Target, interleukin-36 receptor antagonist protein: MVLSGALCFRMKDSALKVLYLHNNQLLAGGLHAGKVIKGEEISVVPNRWLDASLSPVILGVQGGSQCLSCGVGQEPTLTLEPVNIMELYLGAKESKSFTFYRRDMGLTSSFESAAYPGWFLCTVPEADQPVRLTQLPENGGWNAPITDFYFQQCD

Starting nanobody (VHH): EVQLVESGGGLVQPGGSLTLSCAASGSISSFHSMAWYRQAPGKKRELVAEIFRDGSIYYMDSVKGRFTISRDNAKNSVYLQMNSLRAEDTAVYYCAADRIGRGGRWKEHWGQGTLVTVSS

Predicted starting complex, target first:
Amino acid sequence: MVLSGALCFRMKDSALKVLYLHNNQLLAGGLHAGKVIKGEEISVVPNRWLDASLSPVILGVQGGSQCLSCGVGQEPTLTLEPVNIMELYLGAKESKSFTFYRRDMGLTSSFESAAYPGWFLCTVPEADQPVRLTQLPENGGWNAPITDFYFQQCD
Amino acid sequence: EVQLVESGGGLVQPGGSLTLSCAASGSISSFHSMAWYRQAPGKKRELVAEIFRDGSIYYMDSVKGRFTISRDNAKNSVYLQMNSLRAEDTAVYYCAADRIGRGGRWKEHWGQGTLVTVSS
Repeated sequence: MVLSGALCFRMKDSALKVLYLHNNQLLAGGLHAGKVIKGEEISVVPNRWLDASLSPVILGVQGGSQCLSCGVGQEPTLTLEPVNIMELYLGAKESKSFTFYRRDMGLTSSFESAAYPGWFLCTVPEADQPVRLTQLPENGGWNAPITDFYFQQCD
Repeated sequence: EVQLVESGGGLVQPGGSLTLSCAASGSISSFHSMAWYRQAPGKKRELVAEIFRDGSIYYMDSVKGRFTISRDNAKNSVYLQMNSLRAEDTAVYYCAADRIGRGGRWKEHWGQGTLVTVSS
């Protein structure tokens, strides 16, 4: 099967922690036994039903068989939903819970939830912790969440 | 800047056929995909058919078996052959193209639209 609507990216946070999949969670960082972890290949499609000037994207893992989603609750939480990324790409829905606005700032990008404005993809300073969502960062100390990512297309 | 120009719209009776053409002012081989959308008055725009660089094709359910998208890279053109037309196919049809720019960003290009009216 080759329906090639998606691009492939690898992600590292601005502290160079590599995003990888472990036990159905997207984690950041971690050298294991001194070896660099092969990063997860992130499937990316645009959300063509939202304002293109805001760079709306949908992010998937495992070849796009699961997509990053901002789940409902008192606070939004980041989940991996078993939805094929190409179904979201081709569908006629805005799919805001699966959508992030990508904003480039020099060599890095941030990813703001379309469903929950002011909430961003983030990592925490500790290695091998889940990628999560955080509200727009304030002046933070050394332990503040990291919302800037290197977002590099696969070779 | 690549420009897309649609042609071939018009008035046709139910059951009839039309071929829509979309001519690009430059090479279409660099586009990630090209697509036909349509929009009827008061309704949301909908994706009708899309052809990707690798040749894979998508059709919306209601047009499968009736419409065919094709492209001719040498003529920098994409076509939509519409057969067995129905009143619900009445809409302005738009040609669109996505190009992948620097940093893996999608850049959209749109034509002006061509009106298709299916009426007795």

The site on the target combines nonpolar strand residues (Leu7, Val44, Val45, Pro46, Val57), a helical patch (Met86, Tyr89, Leu90) and loop residues including Ser4, Gly5, Trp49 and Ser55. Its charges come from Arg48, Arg102 and Asp104. Numbering is sequential along each chain, and residues below belong to the binder unless assigned to the target. All structures and effects come from comparing computed models of the complex, not from measurement.

The first mutant, H32T, replaces a CDR1 histidine that rests on target Gly5 and hydrogen-bonds to its backbone. The change is predicted to be harmful. Thr32 touches target Leu7 instead, which probably does not repay the lost bond.

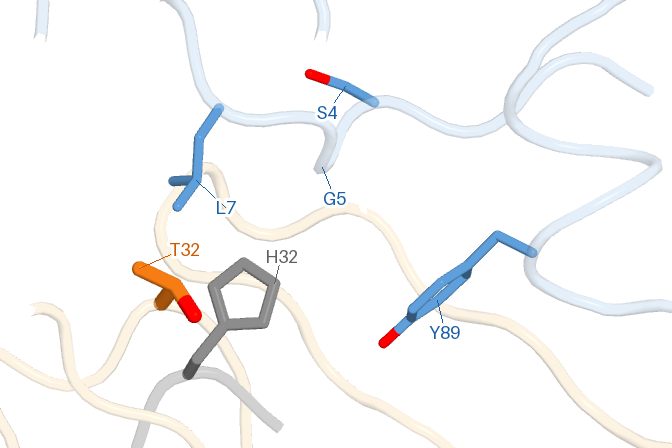
H32T near target Ser4, Gly5, Leu7 and Tyr89, with the old side chain gray, the new one orange and target residues blue. Throughout, dashed lines are the polar contacts of just the one model drawn; the text goes by what most predictions agree on, which may be fewer bonds.

S33G, S56T and G103S alter two serines that graze target Tyr89 and Ser4, respectively, and a CDR3 glycine whose backbone bonds to target Arg102. The result is a large predicted loss. No reliable complex emerges, leaving the cause unresolved.

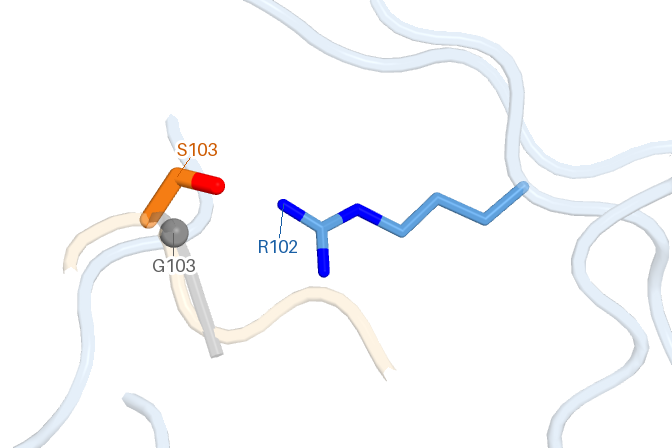
G103S beside target Arg102.

F52W, R99S and E108F come next. Phe52 in CDR2 lies against target Gly5 and Tyr89, while in CDR3 Arg99 has no lasting contact and Glu108 grazes target Ala52. This mutant is a better predicted binder and replaces the start as the running best. Trp52 keeps the contact with target Gly5, Ser99 stays free, and Phe108 covers target Pro46, Arg48 and Ala52. Glu50 gains a hydrogen bond to target Tyr89 as Asp54 loses one to target Ser4. The new ring at 108 plausibly helps by burying surface, although no change is isolated.

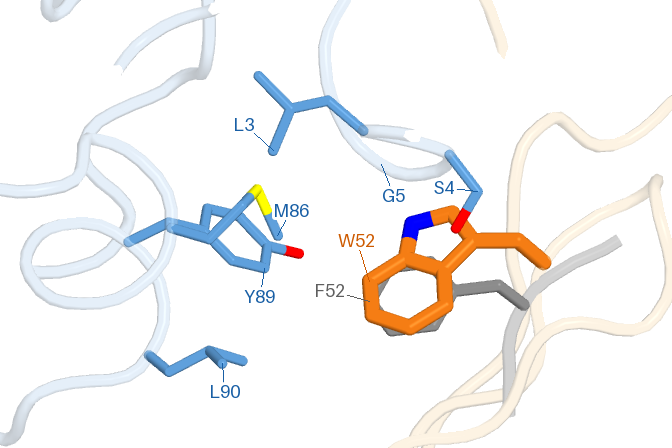
F52W among target Ser4, Gly5, Met86, Tyr89 and Leu90.

D54N, G104L and R105G span CDR2 and CDR3. Asp54 brushes target Ser4, the Gly104 backbone bonds to target Arg102, and Arg105 has a hydrogen bond to target Ser55 and a salt bridge to target Asp104. By the model, the mutant is far less likely to bind. Those CDR3 bonds vanish, as does a salt bridge from Asp98 to target Arg48, and extra packing elsewhere apparently cannot compensate.

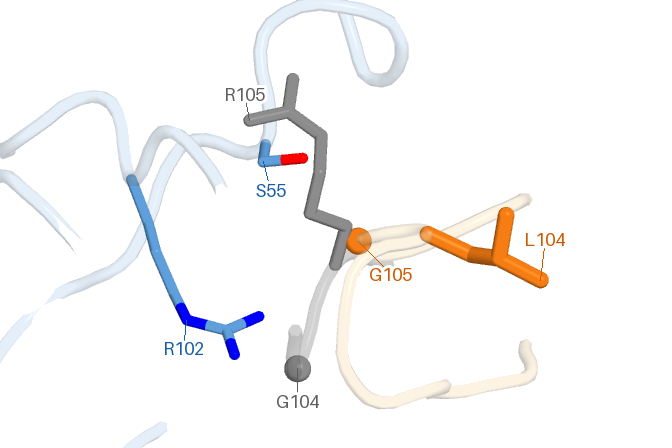
G104L and R105G near target Ser55 and Arg102, with the old binder laid onto the new pose.

G103Y and F108W enlarge the glycine bonded to target Arg102 and the ring covering target Pro46, Arg48 and Ala52. Together they give a predicted loss. These contacts all survive, and Trp108 adds target Pro56, so the contacts do not explain the result.

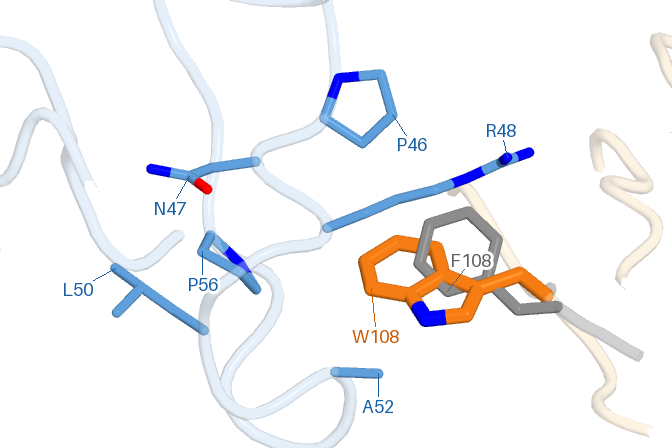
F108W with target Pro46, Arg48, Ala52 and Pro56.

S56I, Y58V and F108Y affect Ser56, now hydrogen-bonded to target Ser4, Tyr58, which leans on target Leu90, and Phe108 over target Pro46. The combination is predicted to be very harmful. The model cannot place the binder with confidence, perhaps because CDR2 gives up both a bonding hydroxyl and an aromatic contact.

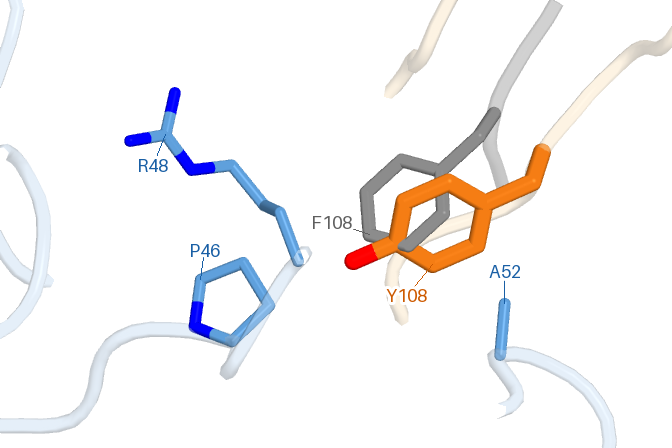
F108Y with target Pro46, Arg48 and Ala52.

E50D shortens a CDR2 glutamate that forms a salt bridge with target Arg48 and both touches and hydrogen-bonds to target Tyr89. The mutant is a far poorer predicted binder, with no dependable pose. Because the charge is unchanged, reach is the likely issue: aspartate may be too short to serve both partners.

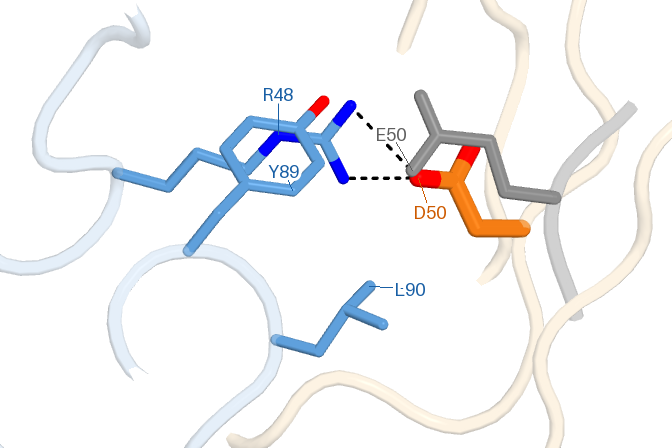
E50D near target Arg48, Tyr89 and Leu90.

Y58L, G103E and F108M replace the rings on target Leu90 and Pro46 and the glycine bonded to target Arg102. A large predicted loss follows, and the complex is too uncertain to read. Either the missing rings or a less flexible CDR3 could be responsible.

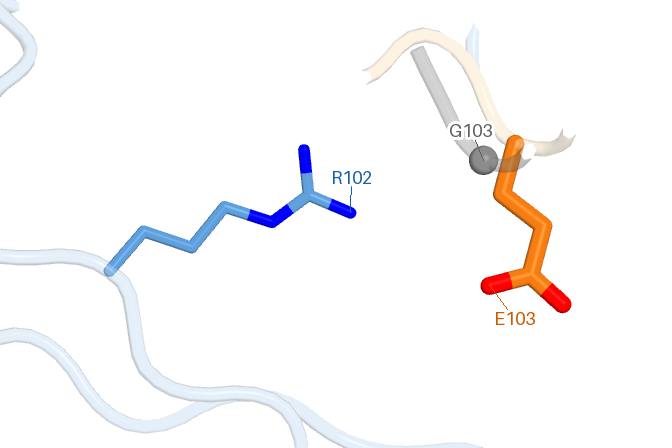
G103E beside target Arg102.

G104Y adds a ring to a CDR3 residue that bonds to target Arg102 through its backbone. The model finds this mutant less likely to bind. Tyr104 keeps that bond, lies against target Phe9 and Gln153, and hydrogen-bonds to the latter. The added contacts do not account for the loss, which may reflect a need for glycine's backbone freedom.

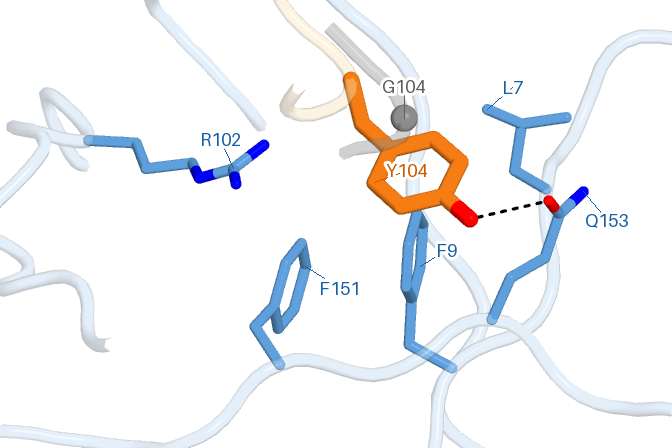
G104Y among target Leu7, Phe9, Arg102 and Gln153.

D98I replaces a CDR3 aspartate that forms a salt bridge with target Arg48. The change is predicted to be helpful and joins the running best. Ile98 makes no lasting contact, and target Arg48 also loses its bonds to Tyr37 and Glu50 while settling against framework Leu47. Asp54 regains its bond to target Ser4. These contacts offer no clear explanation, so the benefit may be indirect, through the shape of CDR3.

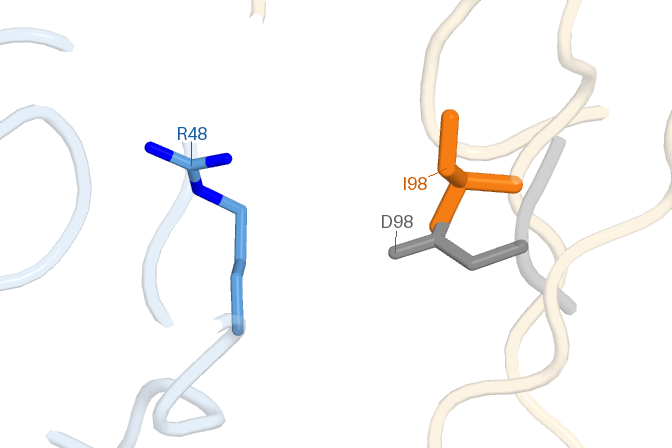
D98I beside target Arg48.

G103W and G104E replace adjacent glycines, the first bonded to target Arg102 and the second now only skimming the surface nearby. The predicted loss is large. Both new residues bond to target Arg102 through their backbones, and Glu104 meets target Phe9 and Gln153. Loop strain, or a charge beside nonpolar surface, may outweigh these contacts.

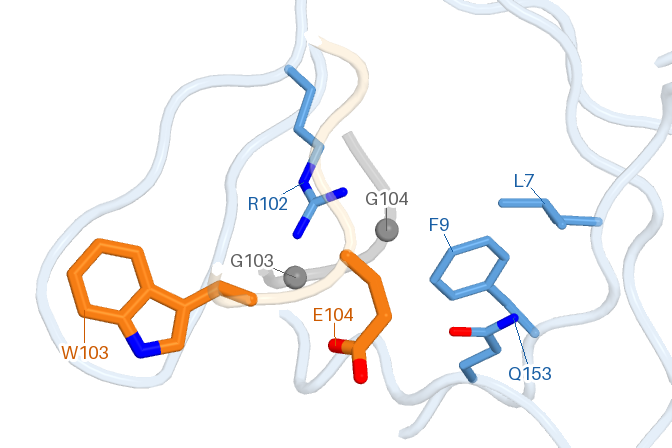
G103W and G104E with target Leu7, Phe9, Arg102 and Gln153.

E50R and R105S change the glutamate bonded to target Tyr89 and the arginine that engages target Ser55 and Asp104. This mutant is a much poorer predicted binder and finds no convincing pose. A positive charge near target Arg48 and removal of the salt bridge to target Asp104 could both contribute.

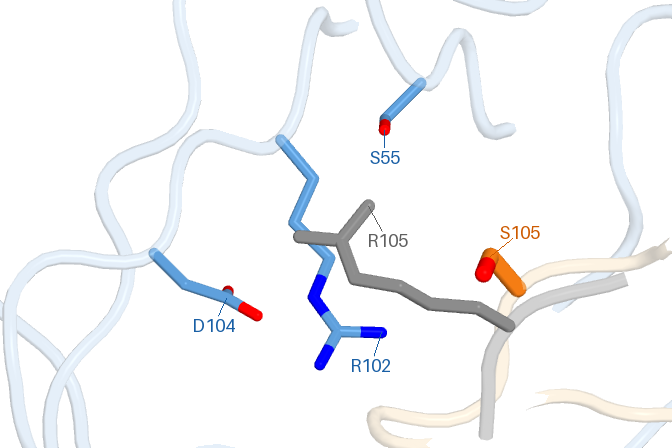
R105S near target Ser55, Arg102 and Asp104, with the mutant laid onto the earlier design's pose.

R105I alone replaces that arginine, which also lies against the like-charged target Arg102. It is predicted to be strongly harmful. Ile105 only grazes target Ser55, Arg102 and Asp104, suggesting that arginine's hydrogen bond and salt bridge are worth more than relief from charge repulsion.

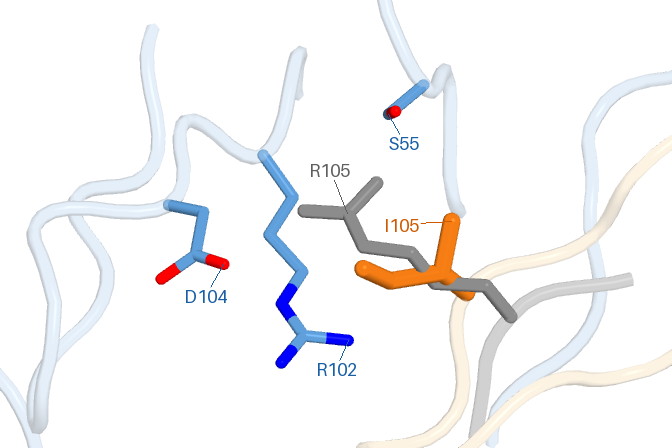
R105I with target Ser55, Arg102 and Asp104.

G101L and W106F alter two CDR3 residues: Gly101 has no stable contact, and Trp106 sits on target Leu7, Val44, Val45 and Pro46. The pair gives a predicted gain, and both changes enter the running best. Leu101 stays free, while Phe106 keeps those contacts and adds target Val57. Tyr37 and Glu50 recover their bonds to target Arg48, though Trp52 leaves target Met86. The smaller ring may fit this nonpolar patch better, but Leu101 could also matter.

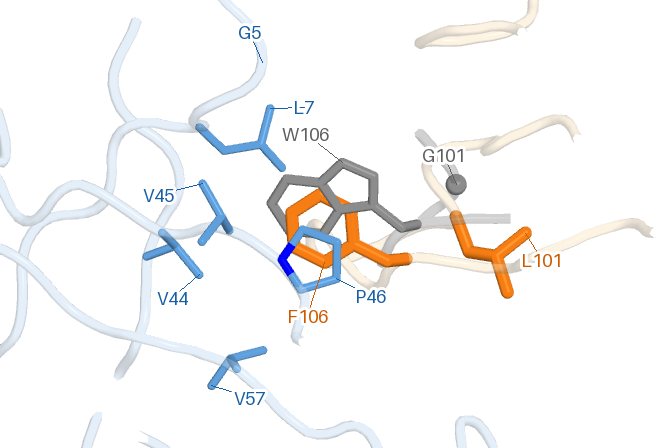
W106F and G101L with target Leu7, Val44, Val45, Pro46 and Val57.

F108V shrinks the side chain resting on target Pro46 and Arg48. The mutant is a poorer predicted binder. Val108 holds no consistent contact, presumably because it is too short to reach.

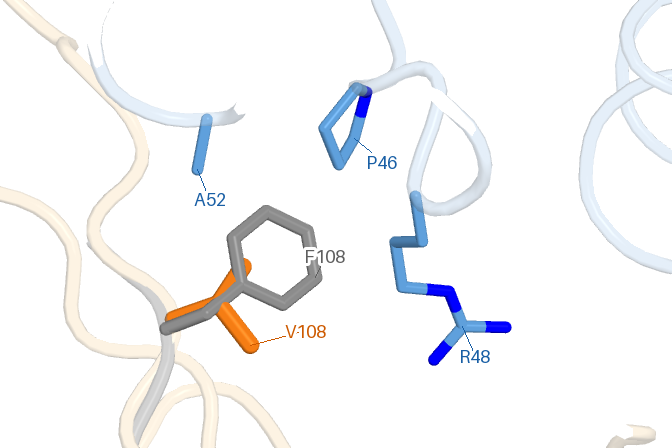
F108V near target Pro46, Arg48 and Ala52.

S56G trims a CDR2 serine that by now has no regular partner on the target. The change is predicted to be harmless but no improvement, and is not kept. Gly56 only brushes target Ser4, consistent with a peripheral position.

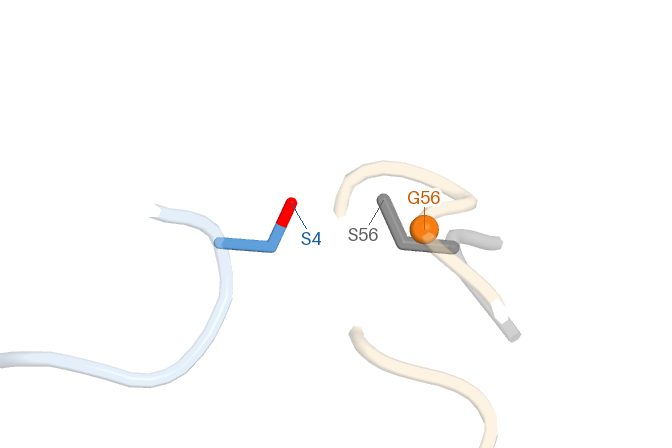
S56G beside target Ser4.

H32N and F106I replace the histidine bonded to target Gly5 and the ring on the target's nonpolar strands. By the model, binding becomes far less likely, and no trustworthy pose remains. Losing either anchor could contribute, but their effects cannot be separated.

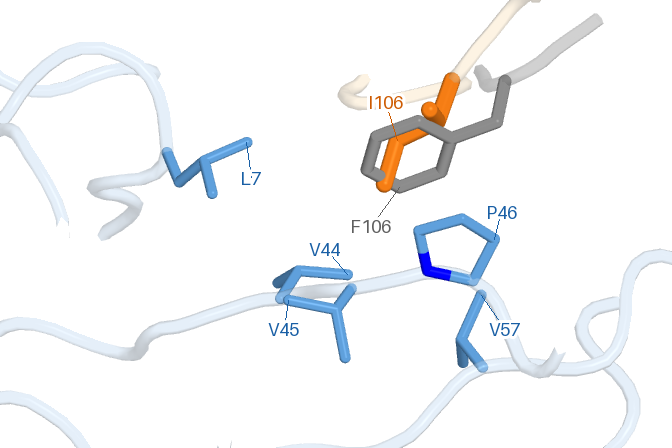
F106I among target Leu7, Val44, Val45, Pro46 and Val57.

The best design overall carries F52W, D98I, R99S, G101L, W106F and E108F. It is a far better predicted binder than the start, and its interface is modelled with confidence.

Final sequence: EVQLVESGGGLVQPGGSLTLSCAASGSISSFHSMAWYRQAPGKKRELVAEIWRDGSIYYMDSVKGRFTISRDNAKNSVYLQMNSLRAEDTAVYYCAAISILRGGRFKFHWGQGTLVTVSS

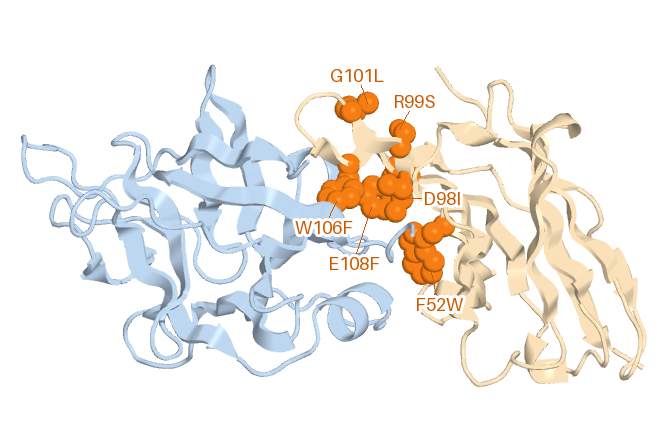
The final complex, with the target pale blue, the binder pale orange and side chains that differ from the start as orange spheres.

For this target, the predictions favor aromatic packing from CDR3 together with long charged side chains. Phenylalanine suits position 106, on target Leu7, Val44, Val45, Pro46 and Val57, and position 108, on target Pro46 and Arg48. Single changes support glutamate at 50 for target Arg48 and Tyr89, arginine at 105 for target Ser55 and Asp104, histidine at 32 for target Gly5, and isoleucine over aspartate at 98. Tyr37, Leu47, Trp52, Tyr58 and Ile100 supply the surrounding packing. The predictions disfavor shortening Glu50 or Phe108, removing the charge of Arg105, and adding bulk at Gly104, even when it brings new contacts. Glycine also appears safest at 103, although it is only ever replaced alongside other changes.